# Tuning a nanobody against a Pseudomonas DUF4214 protein

The target is a DUF4214 domain-containing protein from Pseudomonas, possibly just one domain of it: MSQPELKRFDIVSGQVQRVYEFDDGRWESDRIEPDESYTLSGTDVLHVERDDGWLETTVYRDLEGSGTFQEISTSYIRPDQWLPDASDQALARLYMAVFDRSPDEGGFRYWDQQMDQGMPFNDVAASFINSNEFSQTYGTLNTGGFVEQLYLNVLNRTADAEGQNWWVAQLENGVLSRQEVVTGFSESAEFAALSAHSVDGFLQLVGQPVVVDNGF

The starting nanobody, numbered sequentially along its chain: QVQLVESGGGLVQAGGSLRLSCAASGSTSRIRIMGWYRQAPGKQRELVAVITRSGRTKYADSVEGRSTISSDNAKNTVYLQLSSLKPEDTAVYYCNAEGVLSSNLDKPFDYWGQGTQVTVSS

Backbone model:
């Protein structure tokens, strides 16, 4: 039975600057390799690394409030493949990306039924961003504000300028629609990993199957 | 790590039709937009048509009504059908693919094919 992996982080301005691992009775600096990243999701730390064609995503949580983080979940996703998810999981993620909340049961069952009857996922996303709830929650967002809000809802951080500029350009040039941007965020590997616990918890409440690779 | 291979160019008479193909290989699941651009000698590269992952299309004014862009997701291939070809359509046609890394939404990419020559004779 392996020991739990313990980590500590130096966080400056919302960025993980240094990673430490407890090994053999000592805290040692752990090198961040070019093929991995550490980012914040609220108070959790998200570790993403590429492992033999798979994207491995690990969530670390400070369970005791001590500054020492423990792994609470691990997920494996093929970043070069379309994520084969149940429509239920995608719908729950859409709620979280657009409204920054878990679904309500009534709304979830309604949209699940629409999708079961053949409504395209992007049309559900369009309905969400055109809803009264959206306008009452966020008001009228310009293109930049819309993209920024998705970064905040999905990744709990502000965008890198390079990413922000790319999404904004696609919207302003009329190449991507707003709903295509929303589903790009909600179905990202980053968000699938970050949202896994919330999605599982909600789907268990409504009796829906949950497809989650949880190594714990 | 996307490779784009164009085909279907060549010489065609004015008023004729041509179908261009662009096959994508490699890490294609990250592509959100594919399209065609063209560049005539001495002119700037210009948009011809784009198609999104969801099938939404956009056309340049100069080819609207005479072109159709479509995709075959099973083959990772995008097609451009041009009809009623004019000498002004003579150009090198380039396939383009754009997207953002699935593992980091901050890292955009774009890839270009080598281009295929289309020549429309009068």
């Amino acid at each position: 039975m392996s020991q739990p992996e313990l980590k500590r982080f130096d966080i400056v301005s919302g960025q993980v600057q240094r990673v430490y691992e407890f090994d053999d009775g000592r805290w040692e600096s752990d090198r961040i390799e070019p093929d991995e990243s550490y980012t914040l999701s609220g108070t959790d730390v998200l570790h993403v690394e590429r492992d033999d064609g798979w994207l491995e995503t690990t969530v670390y949580r400070d369970l005791e409030g001590s500054g020492t983080f423990q792994e609470i979940s691990t997920s494996y996703i093929r970043p070069d493949q379309w994520l084969p998810d149940a429509s239920d999981q995608a719908l729950a993620r859409l709620y979280m990306a657009v409204f920054d909340r878990s679904p309500d049961e009534g709304g979830f069952r309604y949209w699940d039924q629409q999708m079961d009857q053949g409504m395209p996922f992007n049309d559900v996303a369009a309905s969400f961003i055109n809803s009264n709830e959206f306008s009452q929650t966020y008001g009228t967002l310009n293109t930049g504000g819309f993209v920024e809000q998705l970064y905040l809802n999905v990744l709990n951080r502000t965008a890198d300028a390079e990413g922000q500029n790319w999404w904004v350009a696609q919207l302003e040039n009329g190449v991507l629609s707003r709903q295509e941007v929303v589903t790009g965020f909600s179905e990202s590997a980053e968000f699938a990993a970050l949202s896994a616990h919330s999605v599982d918890g909600f789907l268990q409440l409504v009796g829906q199957p949950v497809v989650v690779d949880n190594g714990f | 790590q996307v490779q784009l291979v164009e085909s279907g160019g060549g010489l065609v008479q004015a008023g004729g039709s041509l179908r261009l193909s662009c096959a994508a290989s490699g890490s294609t699941s990250r592509i959100r937009i594919m399209g065609w651009y063209r560049q005539a000698p001495g002119k700037q590269r210009e948009l011809v048509a784009v198609i999104t992952r969801s099938g939404r299309t956009k056309y340049a004014d100069s080819v609207e009504g005479r072109s159709t862009i479509s995709s075959d997701n099973a083959k990772n291939t995008v097609y451009l059908q041009l009809s009623s070809l004019k000498p002004e359509d003579t150009a090198v046609y380039y396939c383009n693919a754009e997207g953002v890394l699935s593992s980091n939404l901050d890292k955009p990419f774009d890839y270009w094919g080598q281009g295929t020559q289309v020549t429309v004779s009068s």

All structures and outcomes here come from computed predictions of the interface, not from measurements.

## Variant 1

With R to Y at position 32 and I to F at position 33, both in CDR1, predicted binding is improved. R32 lay against target W166 alone, whereas Y32 also reaches W167 and G184. F33 keeps the isoleucine's target partners: W166, Q170, V175 and L176. Aromatic rings plausibly suit this tryptophan-rich surface, though the two contributions cannot be separated. This becomes the current lead.

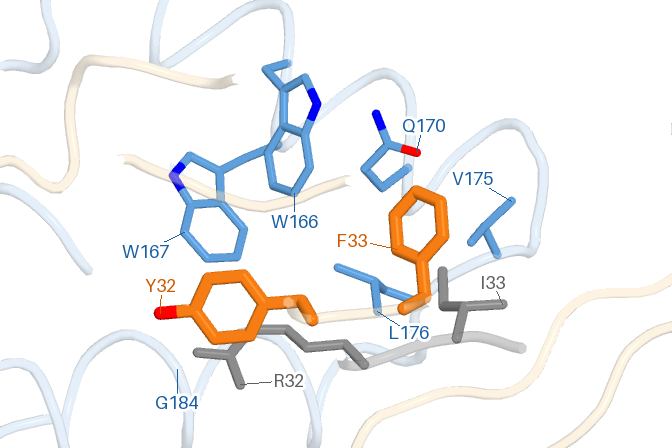
Tyrosine 32 and phenylalanine 33 by target W166, W167 and L176, with old side chains gray, new ones orange and target residues blue. Dashes in these pictures mark polar contacts in a single prediction; the description keeps to bonds found in a majority of the models.

## Variant 2

T to D at position 28 (CDR1) and N to G at position 104 (CDR3) weaken the modelled interaction. Both original residues only brushed the target. D28 has no stable partner, and G104 just grazes target E190. Elsewhere the binder loses packing against target P79 and W82, which may explain the drop.

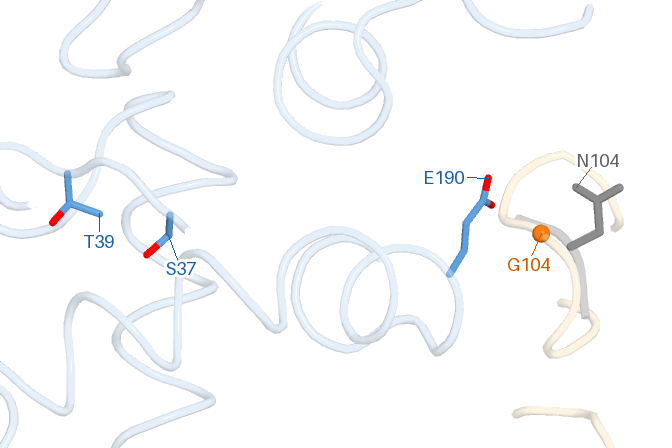
N to G at position 104, near target S37, T39 and E190.

## Variant 3

Predicted binding is sharply reduced by T to K at position 52 (CDR2) plus L to F at position 101 (CDR3). No reliable pose emerges. In the current lead, T52 rests on target L176 and E180 and hydrogen-bonds to E180, while L101 has no lasting contact. Lysine may be too long for that spot, despite its complementary charge.

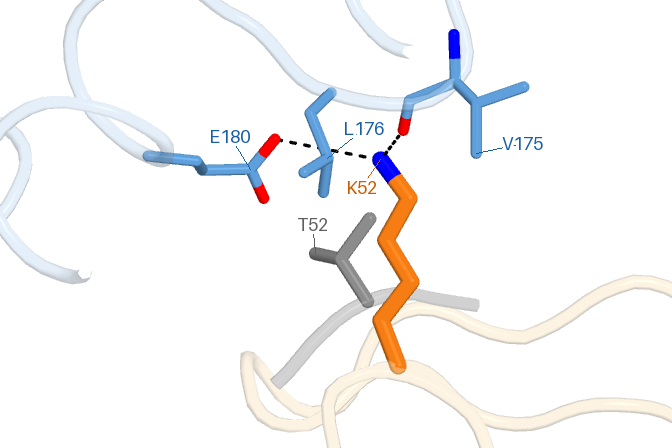
T to K at position 52, beside target V175, L176 and E180.

## Variant 4

S to L at position 29 (CDR1) and L to Y at position 105 (CDR3) make the modelled interaction much weaker, leaving the pose uncertain. S29 only contacted target P79. L105 nestled among target L155, F185, S188 and E190, with backbone hydrogen bonds to Y151, W167 and E190. A larger, more polar tyrosine may not fit there.

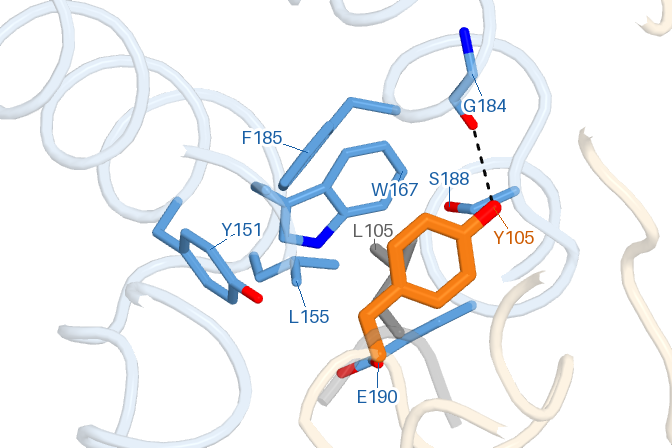
L to Y at position 105, among target Y151, L155, W167 and F185.

## Variant 5

This variant has F to L at position 33, T to F at position 52 and K to M at position 107 (CDR3), and predicted binding is greatly reduced. The complex cannot be placed with confidence. The mutations shrink the side chain on target W166 and L176, remove a hydroxyl bonded to E180, and eliminate salt bridges to D160 and E162. Any of these could matter.

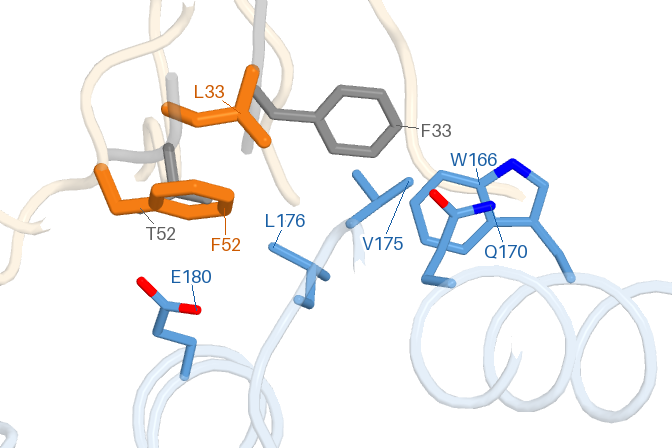
F to L at position 33 and T to F at position 52, near target W166, L176 and E180.

## Variant 6

Combining F to S at position 33 with S to V at position 103 and P to E at position 108, both in CDR3, greatly weakens the modelled interaction. There is no dependable pose. S103 contacted target S37 and V48. F33 and P108 both lay on target W166, so the likelier costs are lost nonpolar packing and a new acid beside target E162.

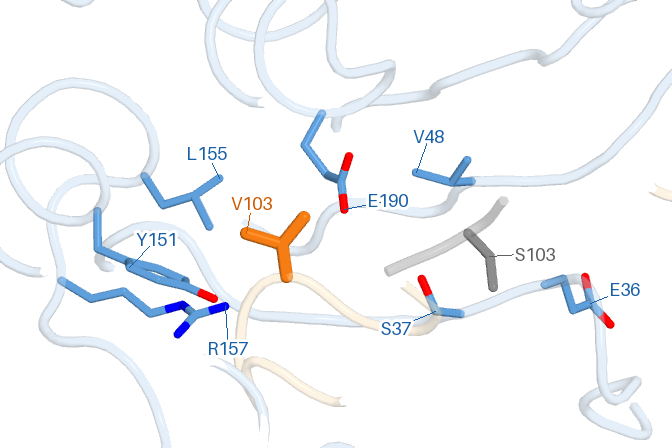
S to V at position 103, laid onto the earlier pose near target S37, V48 and E190.

## Variant 7

M to V at position 34 (CDR1), D to L at position 106 (CDR3) and K to N at position 107 leave predicted binding heavily reduced. No convincing complex forms. M34 touched target W82, D106 bonded to target Y151 and R157, and K107 paired with target D160 and E162. Removing both charges plausibly undoes the loop's polar attachment.

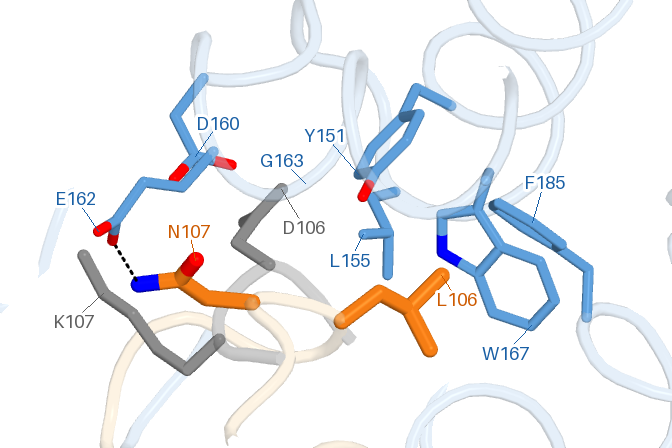
D to L at position 106 and K to N at position 107, near target Y151, D160 and E162.

## Variant 8

The modelled interaction gets weaker with R to Y at position 53 and R to H at position 56, both in CDR2, plus G to S at position 99 (CDR3). Y53 trades target Q81 and W82 for L83, P84, E180 and T183. Position 99 still only skims target W166. The clearest loss is at 56, where the shorter, mostly neutral histidine gives up arginine's salt bridge to target E180 and its hydrogen bonds to the G174 and V175 backbone.

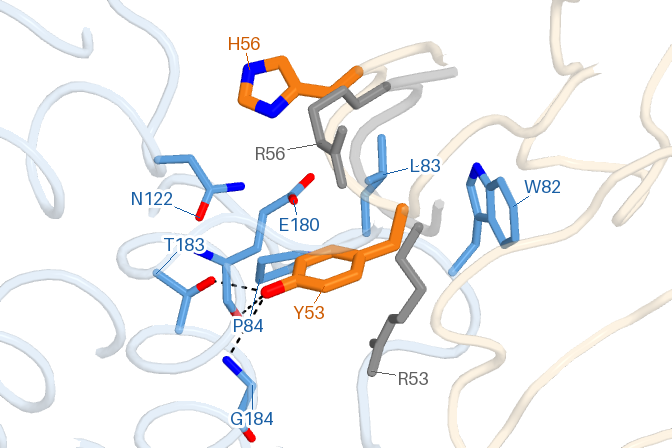
R to Y at position 53 and R to H at position 56, near target W82, P84, E180 and T183.

## Variant 9

Here V to A at position 50 (CDR2), V to T at position 100 (CDR3) and S to Q at position 103 reduce predicted binding. Position 50 remains marginal. T100 still meets target W166 and W167, but brings a hydroxyl to a hydrophobic contact. Q103 loses the serine's contacts with target S37 and V48. Either of those last two changes could contribute.

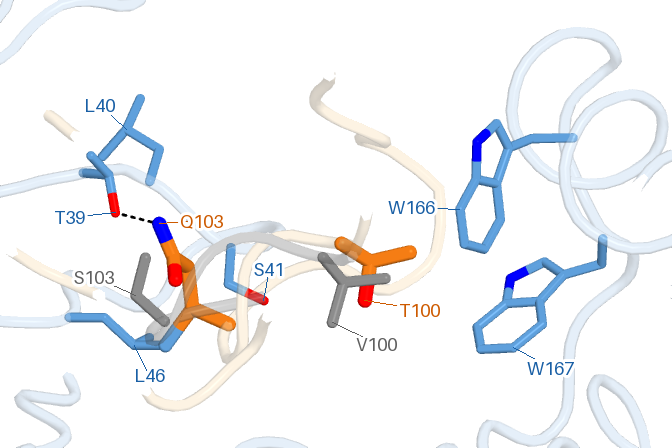
V to T at position 100 and S to Q at position 103, with the old binder laid onto the new pose, near target T39, W166 and W167.

## Variant 10

K to L at position 58 (CDR2), V to M at position 100 and N to G at position 104 strengthen the modelled interaction. L58 exchanges a hydrogen bond to the target N173 backbone for nonpolar contact with V175. M100 stays on target W166 and W167, where a flexible sulfur-containing chain may fit the rings better. G104 hardly engages the target, and its presence in variant 2 suggests that its effect is small or depends on context. All three carry forward in the current lead.

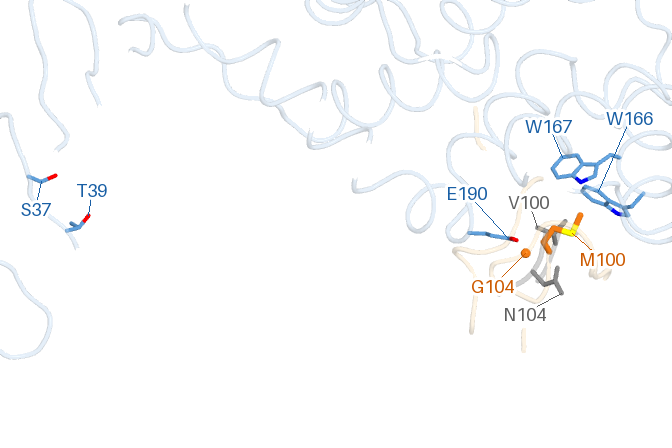
V to M at position 100 and N to G at position 104, near target W166, W167 and E190.

## Variant 11

With S to R at position 103 and K to R at position 107, predicted binding is strongly reduced. The pose becomes unreliable. In the current lead, S103 only grazes target S188, A189 and E190, and K107 only grazes E162, so the contacts do not explain this result.

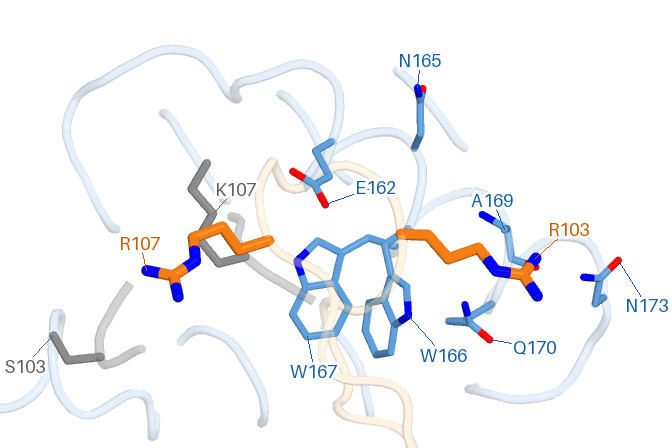
S to R at position 103 and K to R at position 107, laid onto the earlier pose near target E162, N165 and W166.

## Variant 12

Y to W at position 32, S to A at position 54 (CDR2) and S to H at position 103 yield a far weaker modelled interaction. W32 touches target G184 but leaves W166 and W167, so a bigger ring does not bring more packing. A54 lacks the hydroxyl that bonded to target E180. H103 picks up target T39, apparently too little to compensate.

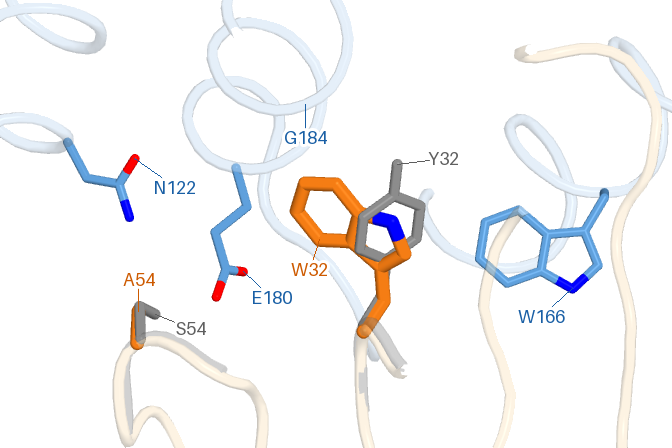
Y to W at position 32 and S to A at position 54, with the old binder laid onto the new pose, near target W166, E180 and G184.

## Variant 13

After F to I at position 33, L to K at position 58 and M to A at position 100, predicted binding is much reduced. I33 and A100 keep the same target partners, and K58 returns to target N173. However, the pose moves, and binder L105 loses target Y151 and L155. Smaller side chains on the target's tryptophans may support the loops less well.

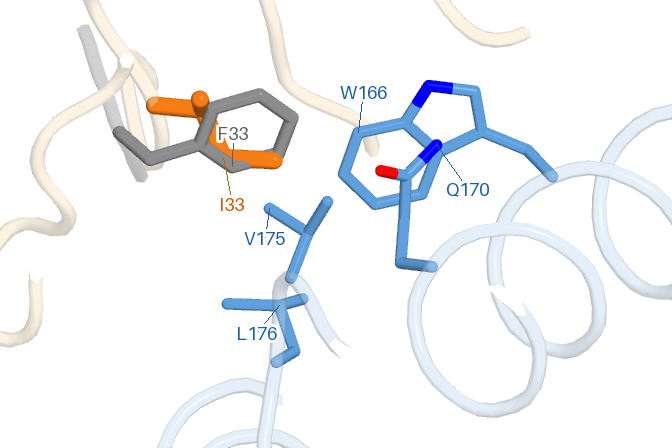
F to I at position 33, against target W166, Q170, V175 and L176.

## Variant 14

S to F at position 29 and R to Y at position 30, both in CDR1, together with S to R at position 103, improve predicted binding. Neither CDR1 position holds a steady contact before or after. R103 replaces glancing contacts with a hydrogen bond to the target E187 backbone and a backbone-to-backbone bond with A189, and binder L105 gains packing on target W167. The same arginine appears in variant 11, so either R107 was the problem there or the CDR1 changes matter here. This is now the current lead.

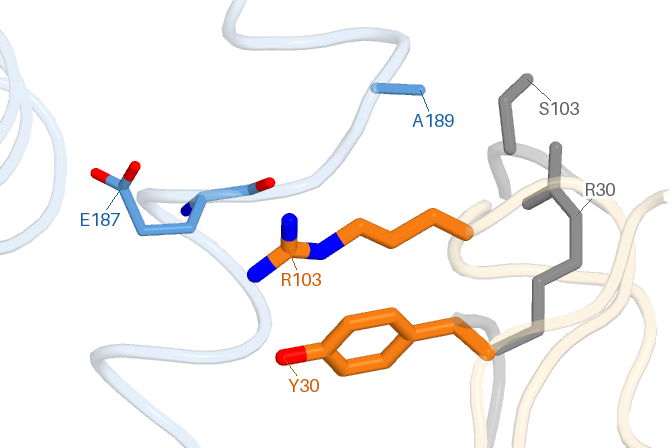
S to R at position 103 and R to Y at position 30, with the old binder laid onto the new pose, and target E187 and A189.

## Variant 15

The modelled interaction is far weaker with F to E at position 33, L to F at position 58 and R to S at position 103. No trustworthy pose remains. L58 was by now only brushing target G174. More likely causes are a charge on the hydrophobic patch of target W166, V175 and L176, and removal of the arginine that bonded to E187.

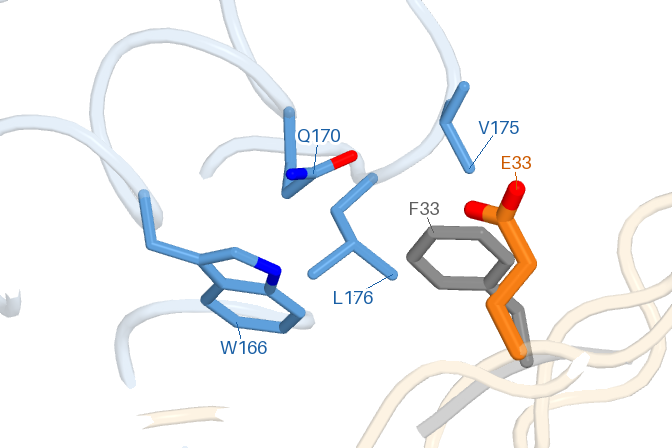
F to E at position 33, laid onto the earlier pose by target W166, V175 and L176.

## Variant 16

S to L at position 54 and L to P at position 58 reduce predicted binding substantially. L54 touches target P84, N122, E180 and T183, but cannot hydrogen-bond to E180 as serine did. P58 makes no stable contact and may distort its strand. The binder shifts, losing hydrogen bonds to target G174, A189 and W167, so the extra packing seems a poor trade.

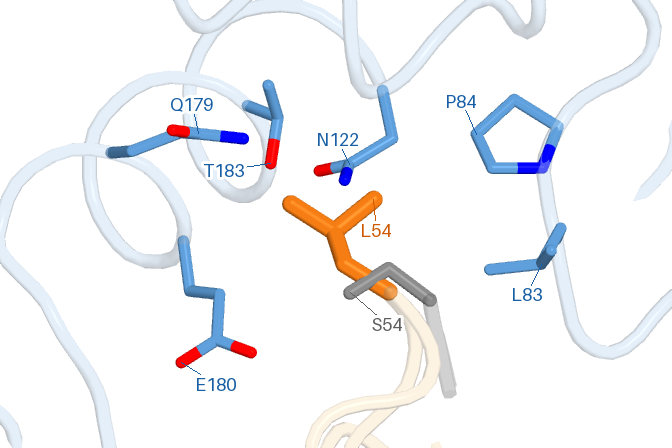
S to L at position 54, with the old binder laid onto the new pose, near target P84, N122, E180 and T183.

## Variant 17

With Y to M at position 32, T to R at position 52 and L to H at position 58, the modelled interaction weakens severely. The binder's placement is uncertain. Y32 covered target W166 and W167 and hydrogen-bonded to the G184 backbone, and methionine has neither its ring nor its hydroxyl. R52 again puts a large residue where threonine met target L176 and E180. Position 58 had little contact to lose.

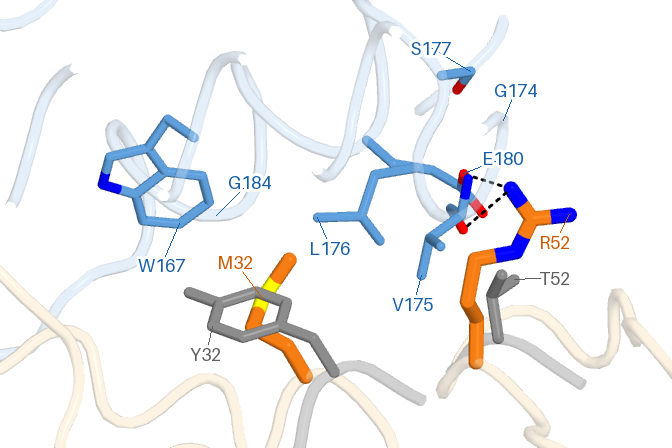
Y to M at position 32 and T to R at position 52, near target W167, L176, E180 and G184.

## Variant 18

Y to N at position 32 and R to D at position 103 leave predicted binding greatly reduced. No credible pose is found. Asparagine offers little surface to target W166 and W167, and aspartate puts a negative charge near target E187 and E190, where repulsion is plausible.

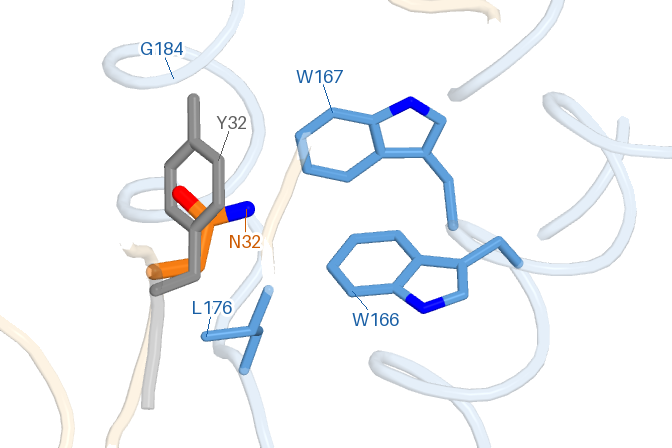
Y to N at position 32, near target W166, W167 and G184.

## The final design and what the target wants

Variant 14 is the best overall, with predicted binding greatly improved over the start and a confidently modelled interface. It combines the mutations of variants 1, 10 and 14: QVQLVESGGGLVQAGGSLRLSCAASGSTFYIYFMGWYRQAPGKQRELVAVITRSGRTLYADSVEGRSTISSDNAKNTVYLQLSSLKPEDTAVYYCNAEGMLSRGLDKPFDYWGQGTQVTVSS

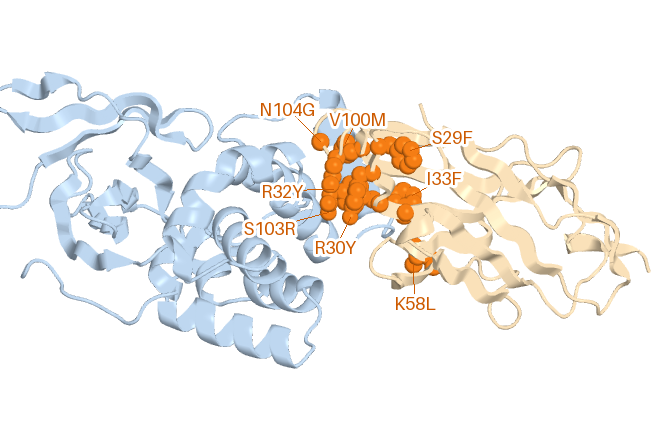
The whole final complex, with the target pale blue, the binder pale orange and side chains that differ from the start as orange spheres.

Every variant changes several residues, so preferences at single positions are inferences. The predictions favor covering the target's W166, W167, V175 and L176 with aromatic or nonpolar side chains: binder Y32, F33, M100 and P108. They also favor leucine at 105, seated among target Y151, L155, W167, F185 and S188.

Around that core, they favor well-placed polar groups. Target E180 takes hydrogen bonds from the small hydroxyl residues T52 and S54, and a salt bridge from R56. Binder D106 pairs with target R157, R103 reaches the target E187 backbone, and E98, which is never varied, hydrogen-bonds to target W166.

The predictions argue against bulky residues at 52 or 105, small or charged ones at 33, replacing the tyrosine at 32, losing the hydroxyl at 54, stripping the charges from 56 or 106, and an acid at 103.